# Designing a minibinder against a MarR family regulator

The surface this binder covers is mostly helical, with hydrophobic and aromatic side chains bordered by charged residues and a short loop. It belongs to a MarR family winged helix-turn-helix transcriptional regulator from Paenibacillus. The binder has 71 residues and forms two helices joined by an acidic loop.

Target sequence: MTRRKRVDRIQKQDIHHIYNMYNVLGRRWMTDWNKRTTMNVPHTHFMALEILELEGPQRATVLANTLAITSGGVTVMTDKLVKNELVKRVMQEDDRRVVMLEITEKGRAVLFELQEQRTIMIDDLMKDLTESEVQELLRIYKKLLDAHQD

Starting binder: SSRREIIARLKREAERLKILLKIIYKLMADSSDSDDDDDDDYDGILFFAYQFISFFYDLVARAIRELEAEL

Structure prediction before any mutation:
């Protein structure tokens, strides 16, 4: 085995190790998220609330397309969100046949609590990193993103 | 750079983040139908990625709103 081939093998082992460590972090994140959640809000419901807050009222078909779920899936989700008073149905002013989904004040409160939980978990994850290490991580991710941009 | 140039740059960044979120939404939806033993791994990885991208998008969107309010 040549010196170049041995170096290439070691680098590939490091890349697989980084990938495996990222997977471990992802599993720990999911576990910690599920332990901390106080409202038992499914991931798709959290994502739907974020979309509705950021982009305003949406038709159910548009929301289904954004979340990449079926029309049946969005109907079940919407019915539960409305039943829990996190979302309301609003008729479009110029066409009462068009129903829009809108986040409620209660829905915003739930969304804010989940977003605060995320902030706490990100802060805990990053707390032992130095400012220099955070900047290096940003540089590395930016380098990866720019290389795959065309 | 002018305040309007900063807002334009942030809006381009927000659009890139939206594209990433749409990709992650699709991957999460596809993985939920798998009966592979690695399903929990994919959900954790994708949810972890989603949480970071959504956090960053929220920061960028907030920055845009604050800068536009000062115009």

All structures and outcomes here are computed, and none has been checked by experiment. Each candidate is built from and compared with the baseline, the best design up to that point. Replacements always refer to the binder.

## Y25W and F55V

Q: Y25, in the first helix, rests on target M47, I51, T66 and L67. F55, in the second, lies against target R118 and I122. What happens with Y25W and F55V?

A: The pair comes out ahead in the prediction and enters the baseline. The binder shifts, and W25 keeps I51 and T66 while trading M47 and L67 for L54 and E55. V55 retains both partners, and binder K22 gains a salt bridge to target E55. The broader ring and smaller valine may seat the helices better, but their contributions cannot be separated.

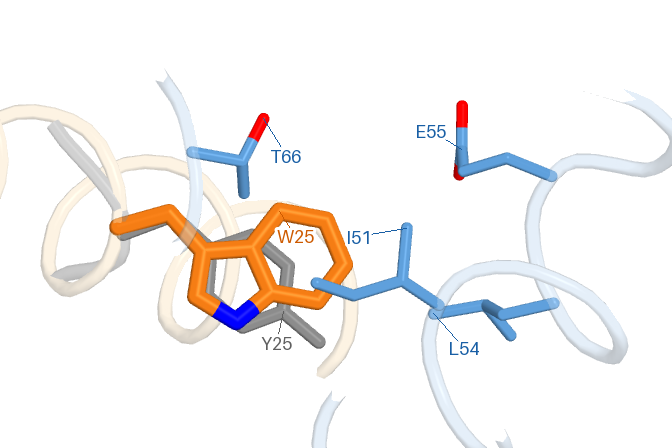
Y25W near target I51, L54, E55 and T66, with the old side chain gray, the new one orange and target residues blue. These views use one predicted model apiece and draw its polar contacts as dashes; the description keeps to bonds found in a majority of the models.

## L27F

Q: L27, in the first helix, leans on target H148. How does L27F fare?

A: It underperforms in silico and is dropped. The model cannot place this candidate reliably, so its contacts are unknown. A rigid ring may fit poorly where leucine sits.

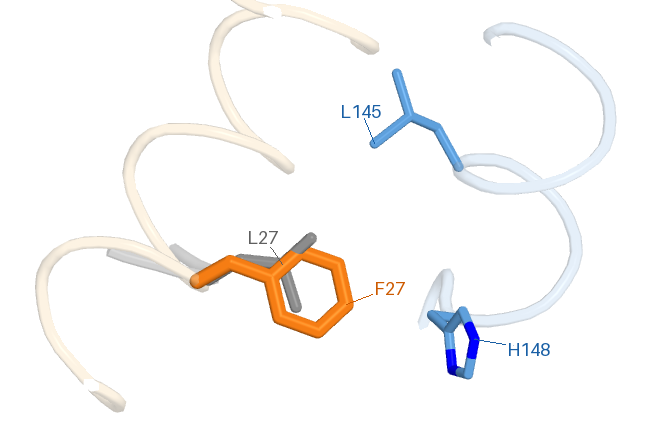
L27F beside target L145 and H148.

## I53Y

Q: I53, in the second helix, only grazes target L138, Y141 and L145. What does I53Y do?

A: The calculation strongly disfavors it, and isoleucine stays. No dependable arrangement of the complex emerges. Light contact need not mean spare room, and the larger tyrosine may crowd the target or the binder's own helices.

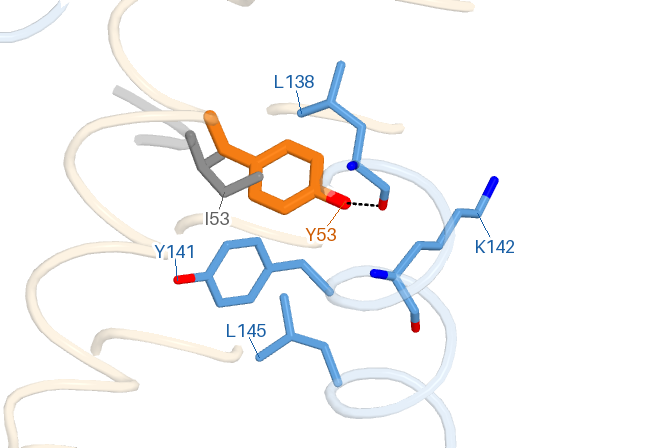
I53Y with target L138, Y141, K142 and L145.

## L27A, D58E and L59M

Q: L27 touches target H148. In the second helix, D58 contacts target Q115 and forms a salt bridge with R118 near the like-charged E50, while L59 has no lasting partner. What follows from L27A, D58E and L59M?

A: The prediction is essentially unchanged, and the baseline stands. A27 loses H148, and M59 stays uninvolved. E58 gives up the salt bridge but hydrogen-bonds to Q115, still near E50. These changes may offset one another, or each may matter little.

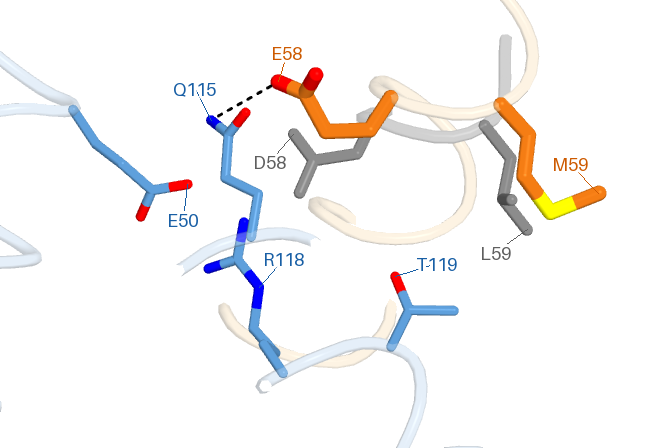
D58E and L59M with target E50, Q115, R118 and T119.

## K18F

Q: K18, in the first helix, lies against target L54. What is the effect of K18F?

A: The candidate draws level in silico, so lysine remains. F18 spreads over target M47, E50, I51 and L54. However, binder W25 trades I51 for other partners, and binder E13 loses its salt bridge to target K142. The added packing seems to be paid for elsewhere.

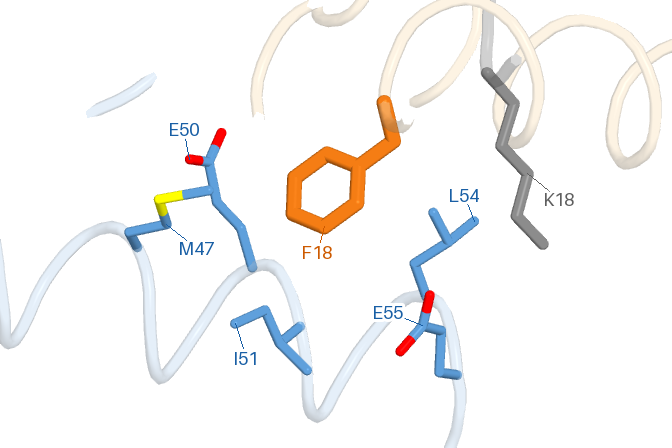
K18F with target M47, E50, I51, L54 and E55.

## S54A

Q: S54, in the second helix, now only brushes target E50 and R118. Where does S54A land?

A: It is predicted to stabilize the complex and is kept. A54 makes just a faint contact with R118, so new contacts do not explain the gain. Alanine suits helices better than serine, and shedding a poorly paired hydroxyl may also help.

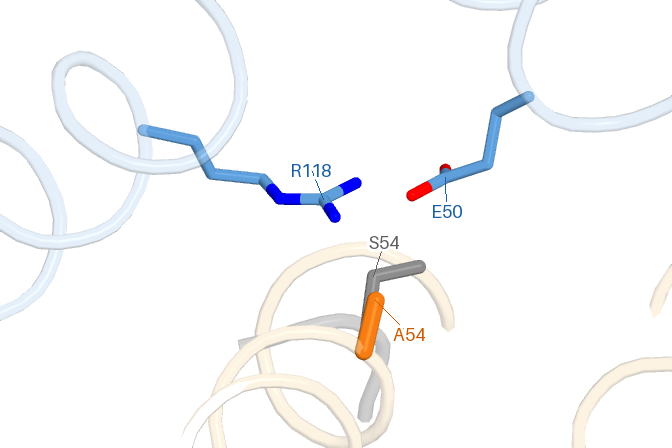
S54A near target E50 and R118.

## A49M and F56D

Q: In the second helix, A49 sits against target Y141 and F56 against L138. How do A49M and F56D compare with the baseline?

A: The calculation shows no real preference, and neither is adopted here. M49 reaches target L145 as well as Y141, while D56 exchanges hydrophobic packing for a salt bridge with target K142. A gain at one site could be masking a loss at the other.

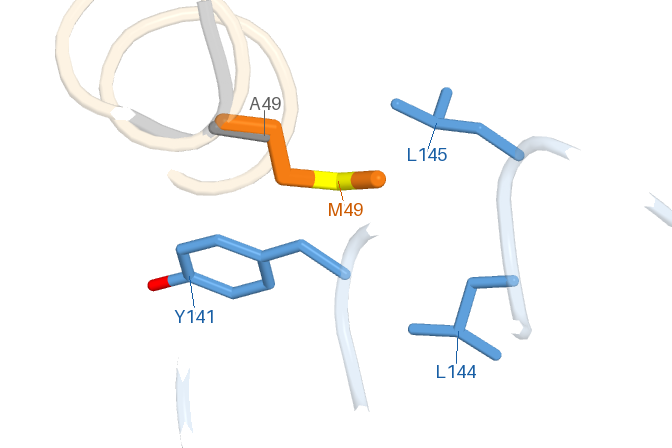
A49M with target Y141, L144 and L145.

## Y42I

Q: Y42, in the binder's loop, has no consistent contact with the target. What comes of Y42I?

A: It comes out behind in the prediction, so tyrosine stays. I42 merely skims target Y19, and the contacts offer little explanation. A beta-branched side chain might alter the shapes the loop can take.

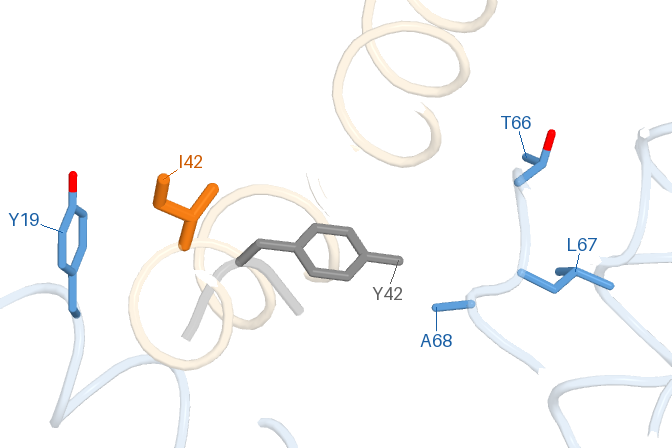
Y42I with target Y19, T66, L67 and A68.

## S32K

Q: S32, in the binder's loop, touches target A68. How does the complex respond to S32K?

A: Lysine outperforms serine in silico and joins the baseline. K32 keeps the contact and adds a hydrogen bond to the backbone of A68. Binder D37 and D39 gain hydrogen bonds to target T70 and T44, respectively, although binder Q51 loses one to R118. The long, positive side chain may help organize the acidic loop against the target.

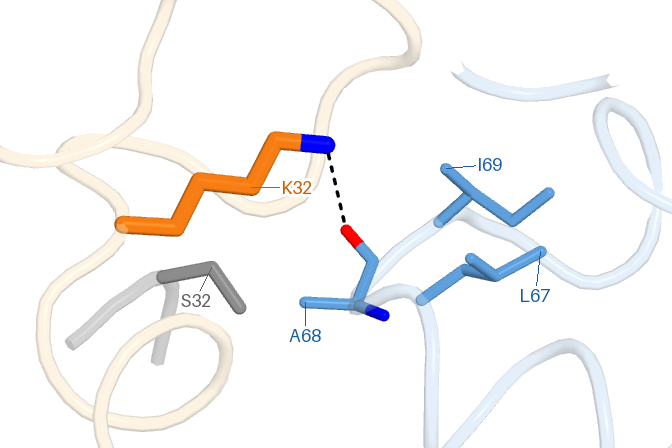
S32K with target L67, A68 and I69, the old binder overlaid on the new pose.

## K22Y, D36F and D58Y

Q: K22, in the first helix, pairs with target E55. Loop residue D36 grazes target A68 and T70, and D58 contacts Q115 and pairs with R118. What results from K22Y, D36F and D58Y?

A: The trio falls far behind in the prediction and is discarded. Its position on the target is uncertain. Aromatic rings cannot make either salt bridge and add considerable bulk, but no single replacement can be blamed.

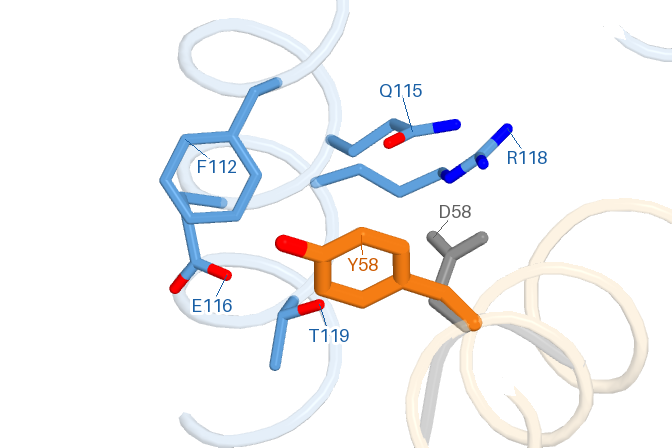
D58Y, overlaid on the earlier pose, with target F112, Q115, E116, R118 and T119.

## K22R, Y42I and D43E

Q: K22 pairs with target E55. In the loop, Y42 now rests on target M47 and hydrogen-bonds to the L67 backbone, while D43 hydrogen-bonds to target Y19. What do K22R, Y42I and D43E yield?

A: Together they are predicted to destabilize the complex, and the baseline is retained. R22 preserves the salt bridge, but I42 and E43 lose their hold on the target, and binder D37 loses its hydrogen bonds to T70. The loop is the likelier culprit, since Y42I also underperforms alone.

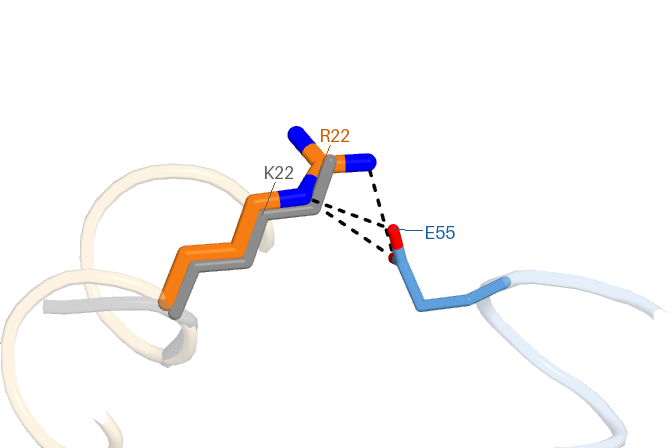
K22R beside target E55.

## K32Y

Q: K32 lies against target A68 and hydrogen-bonds to its backbone. What changes with K32Y?

A: This replacement is disfavored by the calculation, and lysine stays. Y32 contacts A68 and I69 and hydrogen-bonds to the I69 backbone, yet the bonds from binder D37 and D39 to target T70 and T44 disappear. Lysine's value may lie in supporting the surrounding loop.

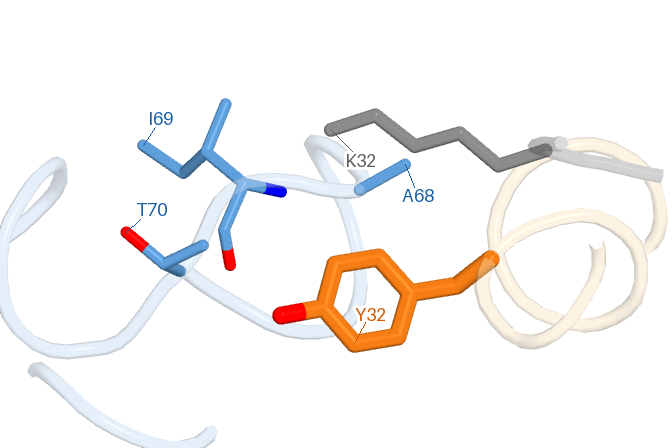
K32Y with target A68, I69 and T70, the old binder overlaid on the new pose.

## R16K, K32V and D43E

Q: R16, in the first helix, forms a salt bridge with target D146. K32 hydrogen-bonds to the target's A68 backbone, and D43 to Y19. How do R16K, K32V and D43E perform?

A: They underperform by a wide margin in silico and are set aside. K16 and E43 lose their partners despite keeping their charges, V32 only packs against A68, and binder D37 again releases T70. These polar contacts probably depend on reach and geometry, though each replacement's share is unknown.

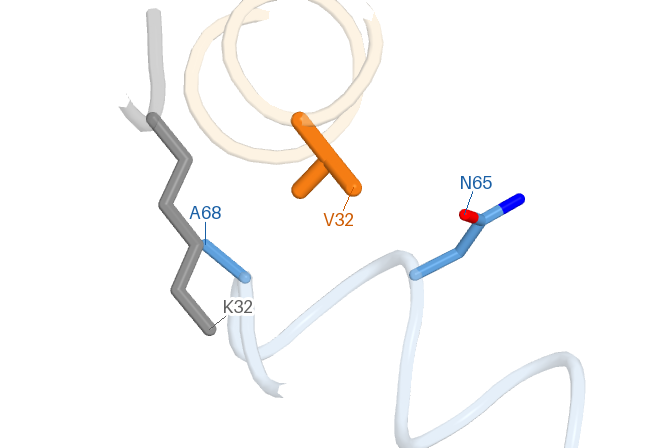
K32V with target N65 and A68, the old binder overlaid on the new pose.

## F47A, F48N and D58S

Q: In the second helix, F47 covers target W29, M30 and H43, and F48 nestles among Y22, L25, G26, W29 and L125. D58 contacts target Q115 and pairs with R118. What is predicted for F47A, F48N and D58S?

A: The calculation heavily disfavors the set, leaving the baseline intact. No trustworthy pose is found. Removing both rings probably empties a largely hydrophobic patch, although losing D58's charge may contribute.

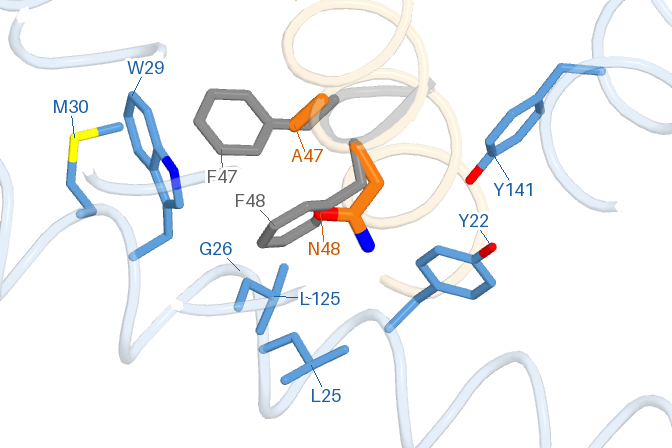
F48N and F47A, overlaid on the earlier pose, with target Y22, L25, G26, W29, M30, L125 and Y141.

## K22R, D41S and A49M

Q: K22 pairs with target E55, loop residue D41 has no persistent partner, and A49 touches target Y141. How do K22R, D41S and A49M turn out?

A: The combination is favored by the calculation and becomes the baseline. R22 both pairs with and lies against E55, M49 extends to target L145, and S41 remains free. Binder K18 loses its polar contacts with target L54 and E55. Fuller packing may help, but K22R and A49M also appear in candidates that do not advance, and none of the three is tested alone.

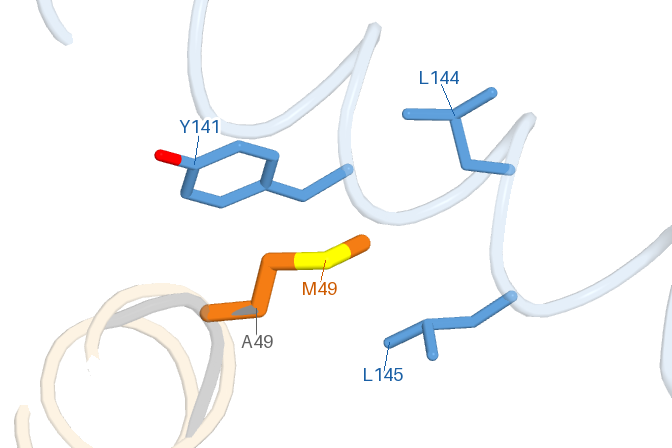
A49M with target Y141, L144 and L145.

## D36E

Q: Loop residue D36 sits at the fringe of target A68. What does D36E bring?

A: The two designs are about even in the prediction, so aspartate stays. E36 makes no sustained contact, suggesting that this light touch matters little.

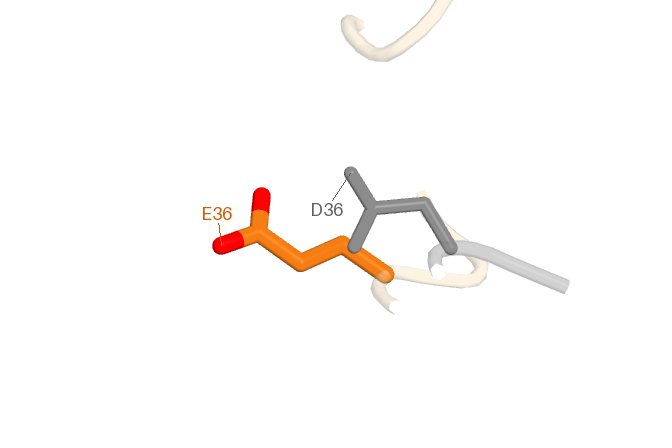
D36E, with no target residue close enough to draw.

## What this target wants from a binder

The best design carries K22R, Y25W, S32K, D41S, A49M, S54A and F55V. It comes out far ahead of the start in the prediction, with a confidently modelled interface.

Final binder: SSRREIIARLKREAERLKILLRIIWKLMADSKDSDDDDDDSYDGILFFMYQFIAVFYDLVARAIRELEAEL

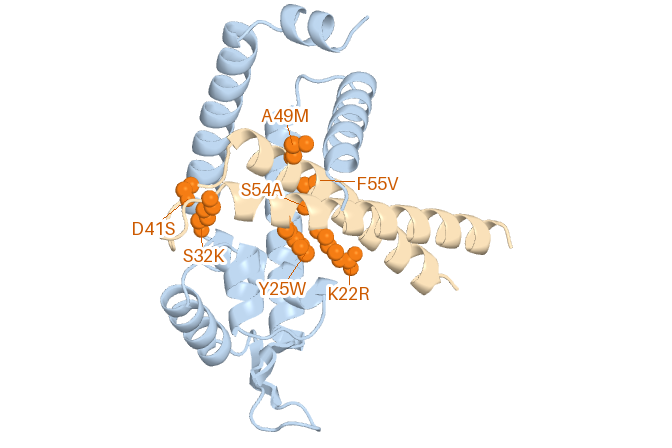
The final complex, with the target pale blue, the binder pale orange and side chains that differ from the start as orange spheres.

The predictions favor a hydrophobic face on the binder's second helix. Aromatic F47 and F48 flank target W29, F52 meets target M126, V134, L137, L138 and Y141, and M49 reaches Y141 and L145. Small side chains suit 54 and are accommodated at 55. On the first helix, the favored design sets tryptophan at 25 against target I51, L54, E55 and T66, with a positive residue at 22 facing E55.

In the loop, the calculations prefer lysine at 32 and tyrosine at 42, with D37 and D43 hydrogen-bonding to target T70 and Y19. They disfavor phenylalanine at 27, tyrosine at 32 or 53, and isoleucine at 42. Grouped replacements also caution against stripping the rings from 47 and 48, lengthening D43, or putting aromatics in place of the charges at 22 and 58.